Researcher: How does a minibinder grip a mostly helical surface where greasy side chains alternate with charged and polar ones? The target is competence protein ComG from Exiguobacterium, or possibly one domain of it.

Target: MIVVTWILGASLFWYTDIERSTERLSRDILAIRFEAHLLVAKANCKAKAAVITRPTGTVSCRPLGSGTTEVEIRLVTGERHKEVIYFDE

Starting binder: DDDDDDEEDDEEDDLDDEDDEDDIAEFPEEAKIFRQLRKTIRKASKNEDEIDDEKFDKLEKKLDMLAKINKKYSKKAHKIKKLFKKLLKK

A model of the two together, with the target as the first chain:
Amino acid sequence: MIVVTWILGASLFWYTDIERSTERLSRDILAIRFEAHLLVAKANCKAKAAVITRPTGTVSCRPLGSGTTEVEIRLVTGERHKEVIYFDE
Amino acid sequence: DDDDDDEEDDEEDDLDDEDDEDDIAEFPEEAKIFRQLRKTIRKASKNEDEIDDEKFDKLEKKLDMLAKINKKYSKKAHKIKKLFKKLLKK
């Protein structure tokens, strides 16, 4: 009786911890996806308009002038990110 | 009664604030792959190296695989946790 209660309690704690870890990894993966697409933007959008479509998402570059470019990343999962990056002169 | 005492989603966890490299202790193989991928991306970003399409595709494939496995475990853990919570609460 008591041992079974401890096993059930320990199992609940364990699955709660697993759920936390999976949510954390999910966010970390999302962050890495954005960083990877920003690298694509930096490599392909040197002060020019470009739209780069990949199976994982799209990168839209829109030059604003003065060496700056607005980058919009739209992941296939629905997440969006807009950032203004500076290109080296 | 209508009080939900499982209110963790108002704040995510102060635990995972800055150390993204924390081991995801429950999934050691997946955590190892993820750390390797993160290191690759951060190194490329730091050196401002261009990432070629082949490396990008490989990285995204592994991230997609990790994300699918992670989501599967998350769903299973969530359902089992709710079931256990119901049983213990009675």

Modeller: It has to cover the hydrophobic patches while leaving the polar groups partners or water. Every structure and outcome here is computed, with no lab measurement behind it. Each mutant is compared with the incumbent, the best design so far.

Researcher: What does A67Y/K81P/L88Y do?

Modeller: It is a poorer predicted binder, with no reliable pose. In the starting binder, Lys81 forms a salt bridge with target Glu19, and Leu88 rests on target Leu8 and Leu12. Proline removes that charge and probably disrupts the second helix, though either tyrosine could contribute.

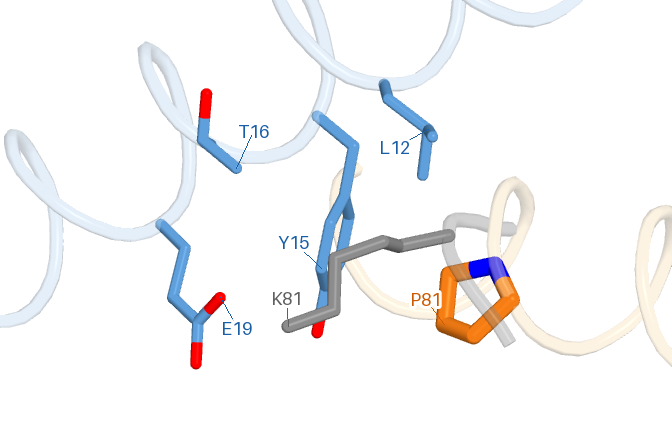
K81P near target Leu12, Tyr15, Thr16 and Glu19, with the old side chain gray, the new one orange and target residues blue. Throughout, dashed lines are the polar contacts of just the one model drawn; the description keeps to bonds found in a majority of the models.

Researcher: And A44L/D53V/L63F?

Modeller: That is computed to be highly unfavorable, and its placement is uncertain. Valine cannot keep binder Asp53's salt bridge to target Arg54. Phenylalanine may also be too bulky where binder Leu63 meets target Ile29, Ile32 and Arg33.

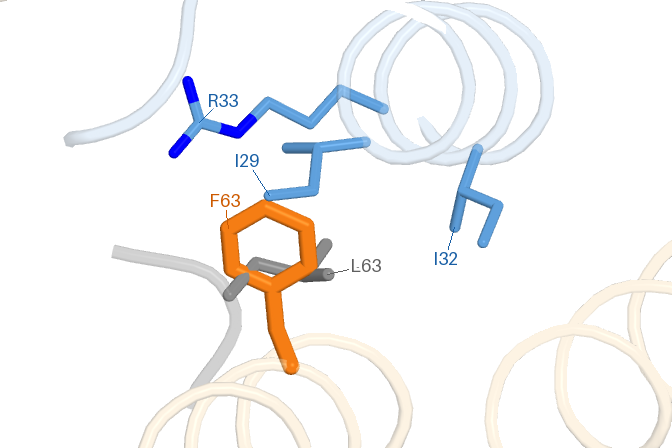
L63F beside target Ile29, Ile32 and Arg33.

Researcher: What about D13K/D16L?

Modeller: The prediction is essentially unchanged. Neither position holds a steady contact with the target, before or after.

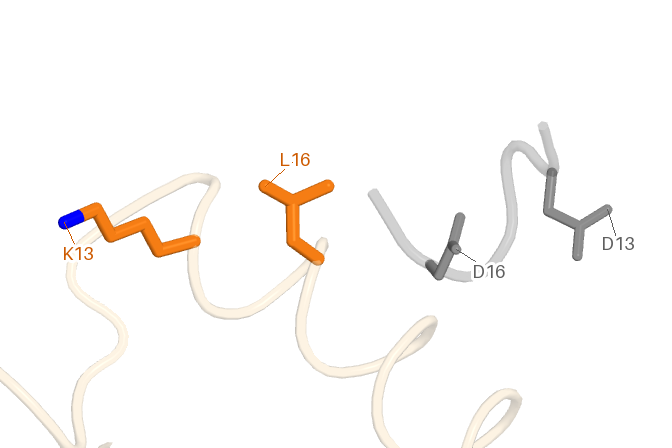
D13K and D16L, with the old binder laid onto the new pose and no target residue close enough to draw.

Researcher: How does I24L/I41M/A77N fare?

Modeller: It comes out level with the incumbent. Binder Met41 trades target Leu39 for Ile32, Leu24 adds target Ser21, and Asn77 hydrogen-bonds to the backbone of target Tyr15. The contacts shift without a net gain, so the starting design stays.

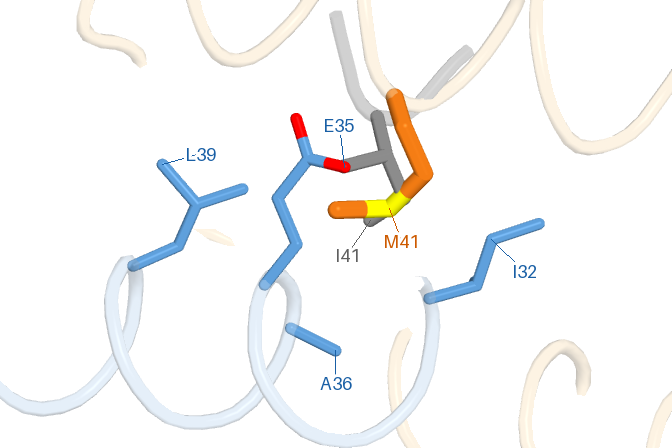
I41M among target Ile32, Glu35, Ala36 and Leu39.

Researcher: What happens with E12D/D22T/N70D?

Modeller: It is a far poorer predicted binder, lacking a dependable pose. Of the replaced residues, only Asn70 has steady contacts, including a hydrogen bond to the backbone of target Thr22. Aspartate cannot donate to a backbone carbonyl, a plausible cause.

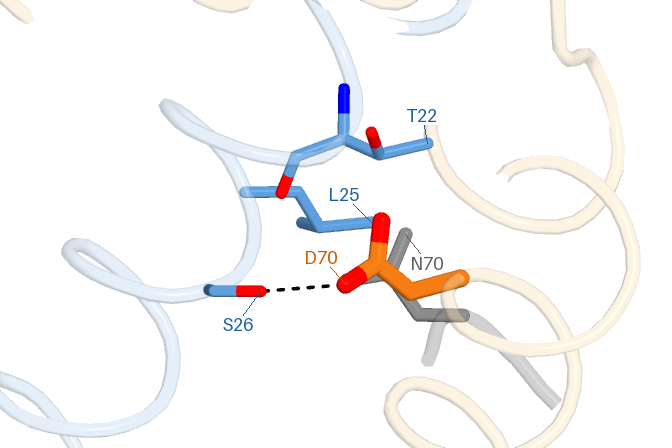
N70D near target Thr22, Leu25 and Ser26.

Researcher: And D13K/E60M/F84Y?

Modeller: This is a better predicted binder and becomes the incumbent. Binder Met60 gives up glutamate's salt bridge to target Arg33, adding packing on Ala36 while still touching Thr56. Binder Tyr84 keeps phenylalanine's contacts with target Ser11, Leu12 and Tyr15, and binder Arg42 gains a salt bridge to target Glu35. D13K belongs to an earlier neutral mutant, so the other swaps are likelier contributors.

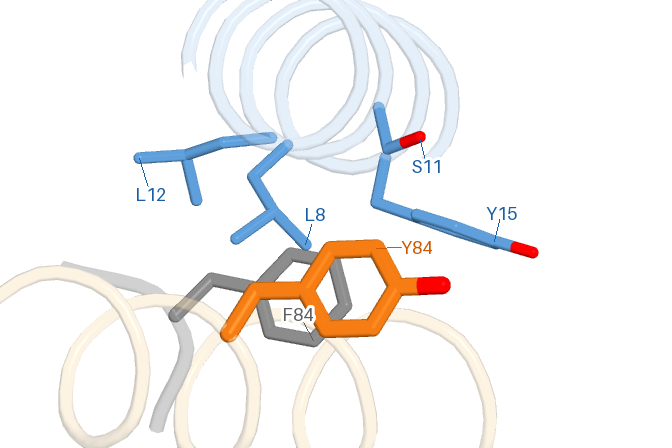
F84Y against target Leu8, Ser11, Leu12 and Tyr15.

Researcher: What does D20V/I41F/S45R give?

Modeller: The combination is computed to be unfavorable. Binder Phe41 picks up target Leu39 but loses Glu35. Binder Ser45 sits against Leu39, whereas arginine only grazes it, and Val20 makes no steady contact. The swaps can't be judged separately.

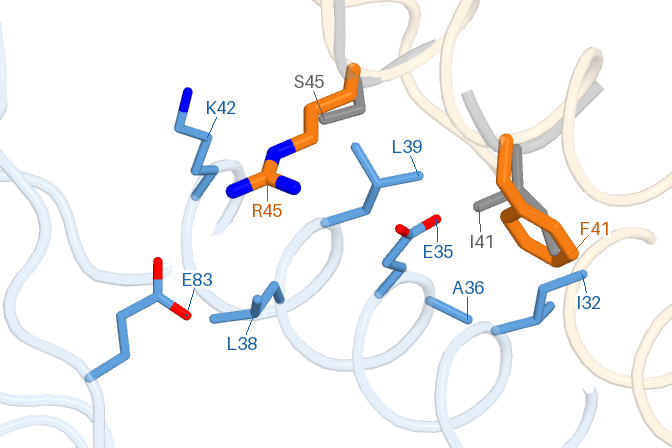
I41F and S45R near target Ile32, Glu35, Ala36 and Leu39.

Researcher: How about I24K/A77K?

Modeller: It is a poorer predicted binder. Binder Ala77 touches target Ile18, and lysine extends to Tyr15 and Glu19 without forming a salt bridge. Lys24 makes no steady contact, and binder Arg42 loses its pairing with target Glu35.

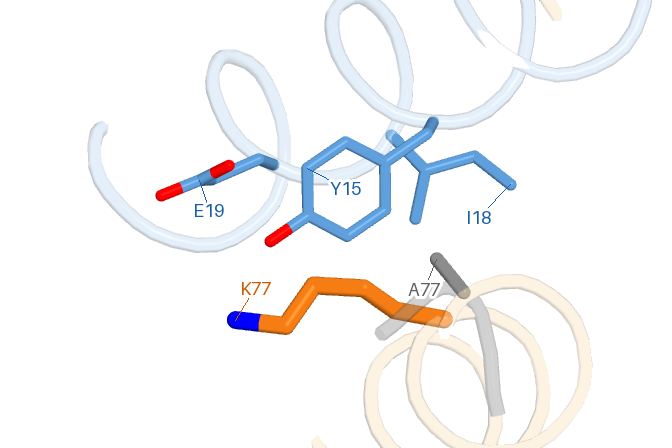
A77K beside target Tyr15, Ile18 and Glu19.

Researcher: And L63A/A77K?

Modeller: The computed effect is unfavorable. Binder Lys77 makes the same contacts, while shrinking Leu63 removes its packing on target Ile32. Binder Phe34 also slips off target Leu25 and Ile29, suggesting a loosened hydrophobic center.

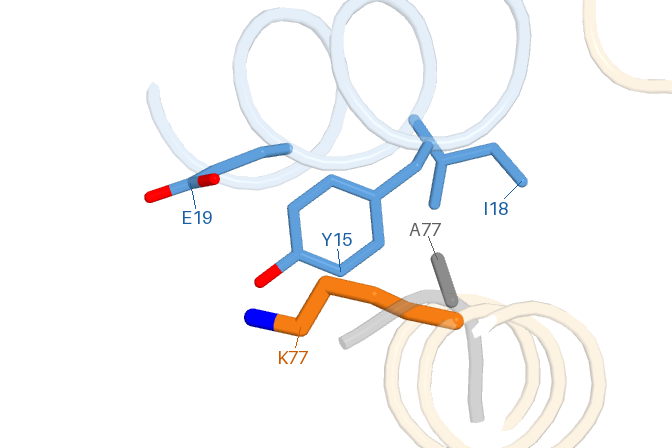
A77K near target Tyr15, Ile18 and Glu19.

Researcher: What comes of D64N/A67D/I80L?

Modeller: It is computed to be favorable, and all three swaps carry forward. The salt bridge to target Arg33 moves from binder position 64 to Asp67, which still touches target Ile29, while Asn64 hydrogen-bonds to the same arginine. That arrangement may hold the guanidinium group better. Binder Leu80, like isoleucine, rests on target Tyr15.

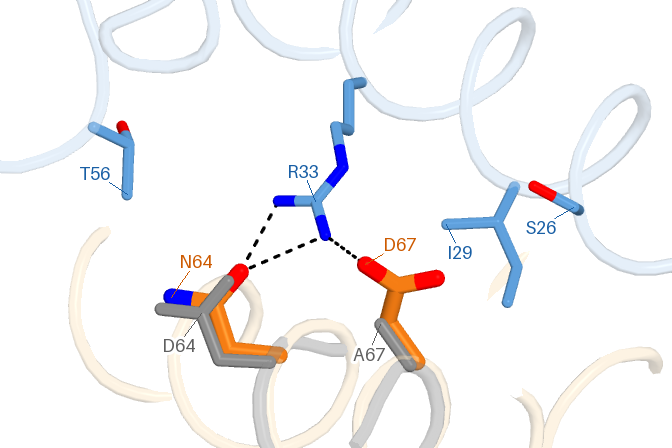
D64N and A67D near target Ser26, Ile29, Arg33 and Thr56.

Researcher: What about D20N/D22E/H78T?

Modeller: The prediction barely moves, so the incumbent stays. Binder Thr78 keeps histidine's side-chain hydrogen bond to target Glu19, though the backbone one goes. Binder Asn20 and Glu22 have no steady partners.

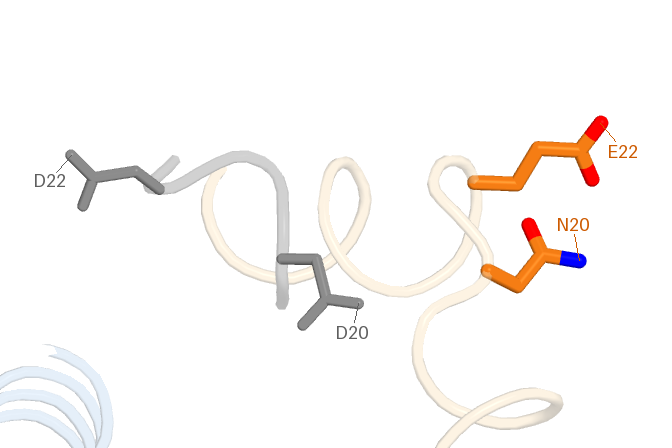
D20N and D22E, with the old binder laid onto the new pose and no target residue within drawing range.

Researcher: And I41F/L87R?

Modeller: The pair gives a better predicted binder, our new incumbent. Binder Ile41 touches target Glu35 and Ala36, and the broader phenylalanine also covers Ile32 and Leu39. Binder Arg87 retains leucine's contact with target Leu8. I41F also appears in a losing mutant, so any benefit may depend on its companions.

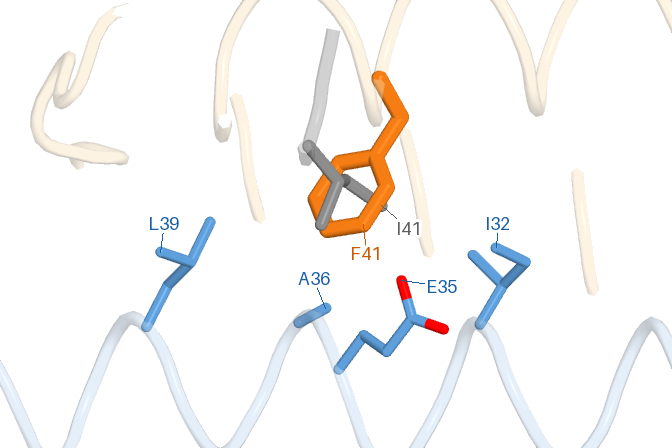
I41F against target Ile32, Glu35, Ala36 and Leu39.

Researcher: How does I33L/K75R/A77K compare?

Modeller: It is computed to be strongly unfavorable. Binder positions 33 and 75 make no steady contact either way. Lys77 touches target Glu19 but loses alanine's contact with Ile18, and binder Ile24 leaves target Tyr15 and Ile18. Each mutant so far with Lys77 loses, hinting that a long, charged chain fits badly there.

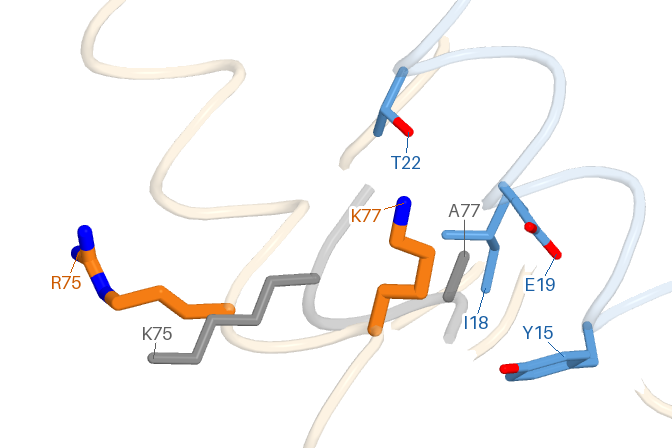
A77K and K75R near target Tyr15, Ile18, Glu19 and Thr22.

Researcher: What does F56M/N70G/L88F do?

Modeller: It is a much poorer predicted binder, with no trustworthy pose. Binder Phe56's ring lies against target Ala36, His37, Val40 and Arg54, a surface methionine may fill less well. Glycine removes binder Asn70's hydrogen-bonding amide and tends to weaken helices, while Phe88 could crowd target Leu8 and Leu12.

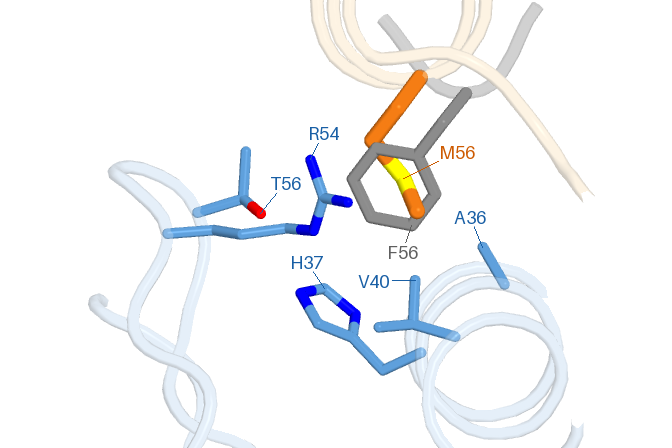
F56M near target Ala36, His37, Val40, Arg54 and Thr56.

Researcher: And S45R/N70T?

Modeller: The computed result is sharply unfavorable. Binder Arg45 adds salt bridges to target Glu35 and Glu83, but binder Arg42 loses its own to Glu35. Binder Thr70 still touches target Thr22, without asparagine's backbone hydrogen bond or Leu25 packing. Aspartate, glycine and threonine here all accompany large drops, which implicates the amide, although none is tested alone.

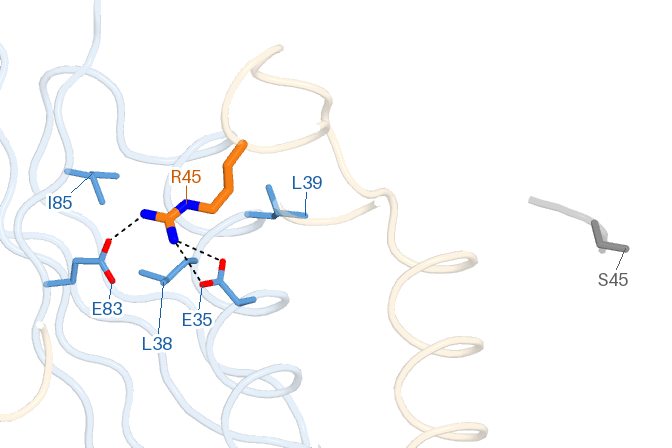
S45R near target Glu35, Leu38, Leu39 and Glu83, with the old binder laid onto the new pose.

Researcher: What about P28T/S74V?

Modeller: That makes a poorer predicted binder. Valine keeps binder Ser74's packing on target Thr22 but has no hydroxyl for the hydrogen bond, and binder His78 loses its bond to target Glu19. Thr28 drops proline's faint touch on target Trp14. The lost polar contacts seem the likelier cause.

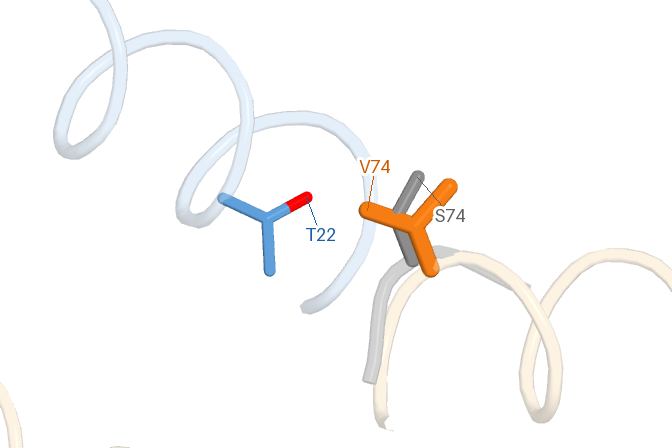
S74V beside target Thr22.

Researcher: Which design is best overall?

Modeller: The one carrying D13K/I41F/E60M/D64N/A67D/I80L/F84Y/L87R. It is a far better predicted binder than the start, with a confidently modelled interface.

Final binder: DDDDDDEEDDEEKDLDDEDDEDDIAEFPEEAKIFRQLRKTFRKASKNEDEIDDEKFDKLMKKLNMLDKINKKYSKKAHKLKKLYKKRLKK

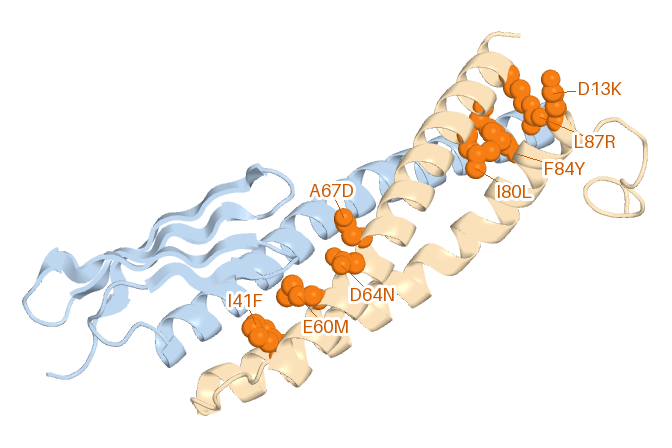
The final complex, with the target pale blue, the binder pale orange and side chains that differ from the start as orange spheres.

Researcher: So what does this target want?

Modeller: With the caveat that swaps come in groups, the predictions favor hydrophobic cover along its helical face. Binder Phe34, Phe41, Phe56 and Leu63 cover the stretch from target Leu25 to Val40, and Met60 meets target Thr56. Binder Leu80, Tyr84 and Leu88 cover target Leu8, Leu12 and Tyr15.

They also favor well-placed polar partners: binder Asn70 and Ser74 for target Thr22, Asn64 and Asp67 for Arg33, Asp53 for Arg54, Arg42 for Glu35, and Lys81 plus a hydrogen-bonding residue at 78 for Glu19.

In the binder, they argue against replacing Asn70, removing the hydroxyl at 74, resizing Leu63, or introducing lysine at 77, arginine at 45, proline at 81 or an aromatic ring at 88. An added salt bridge does not guarantee a better predicted binder.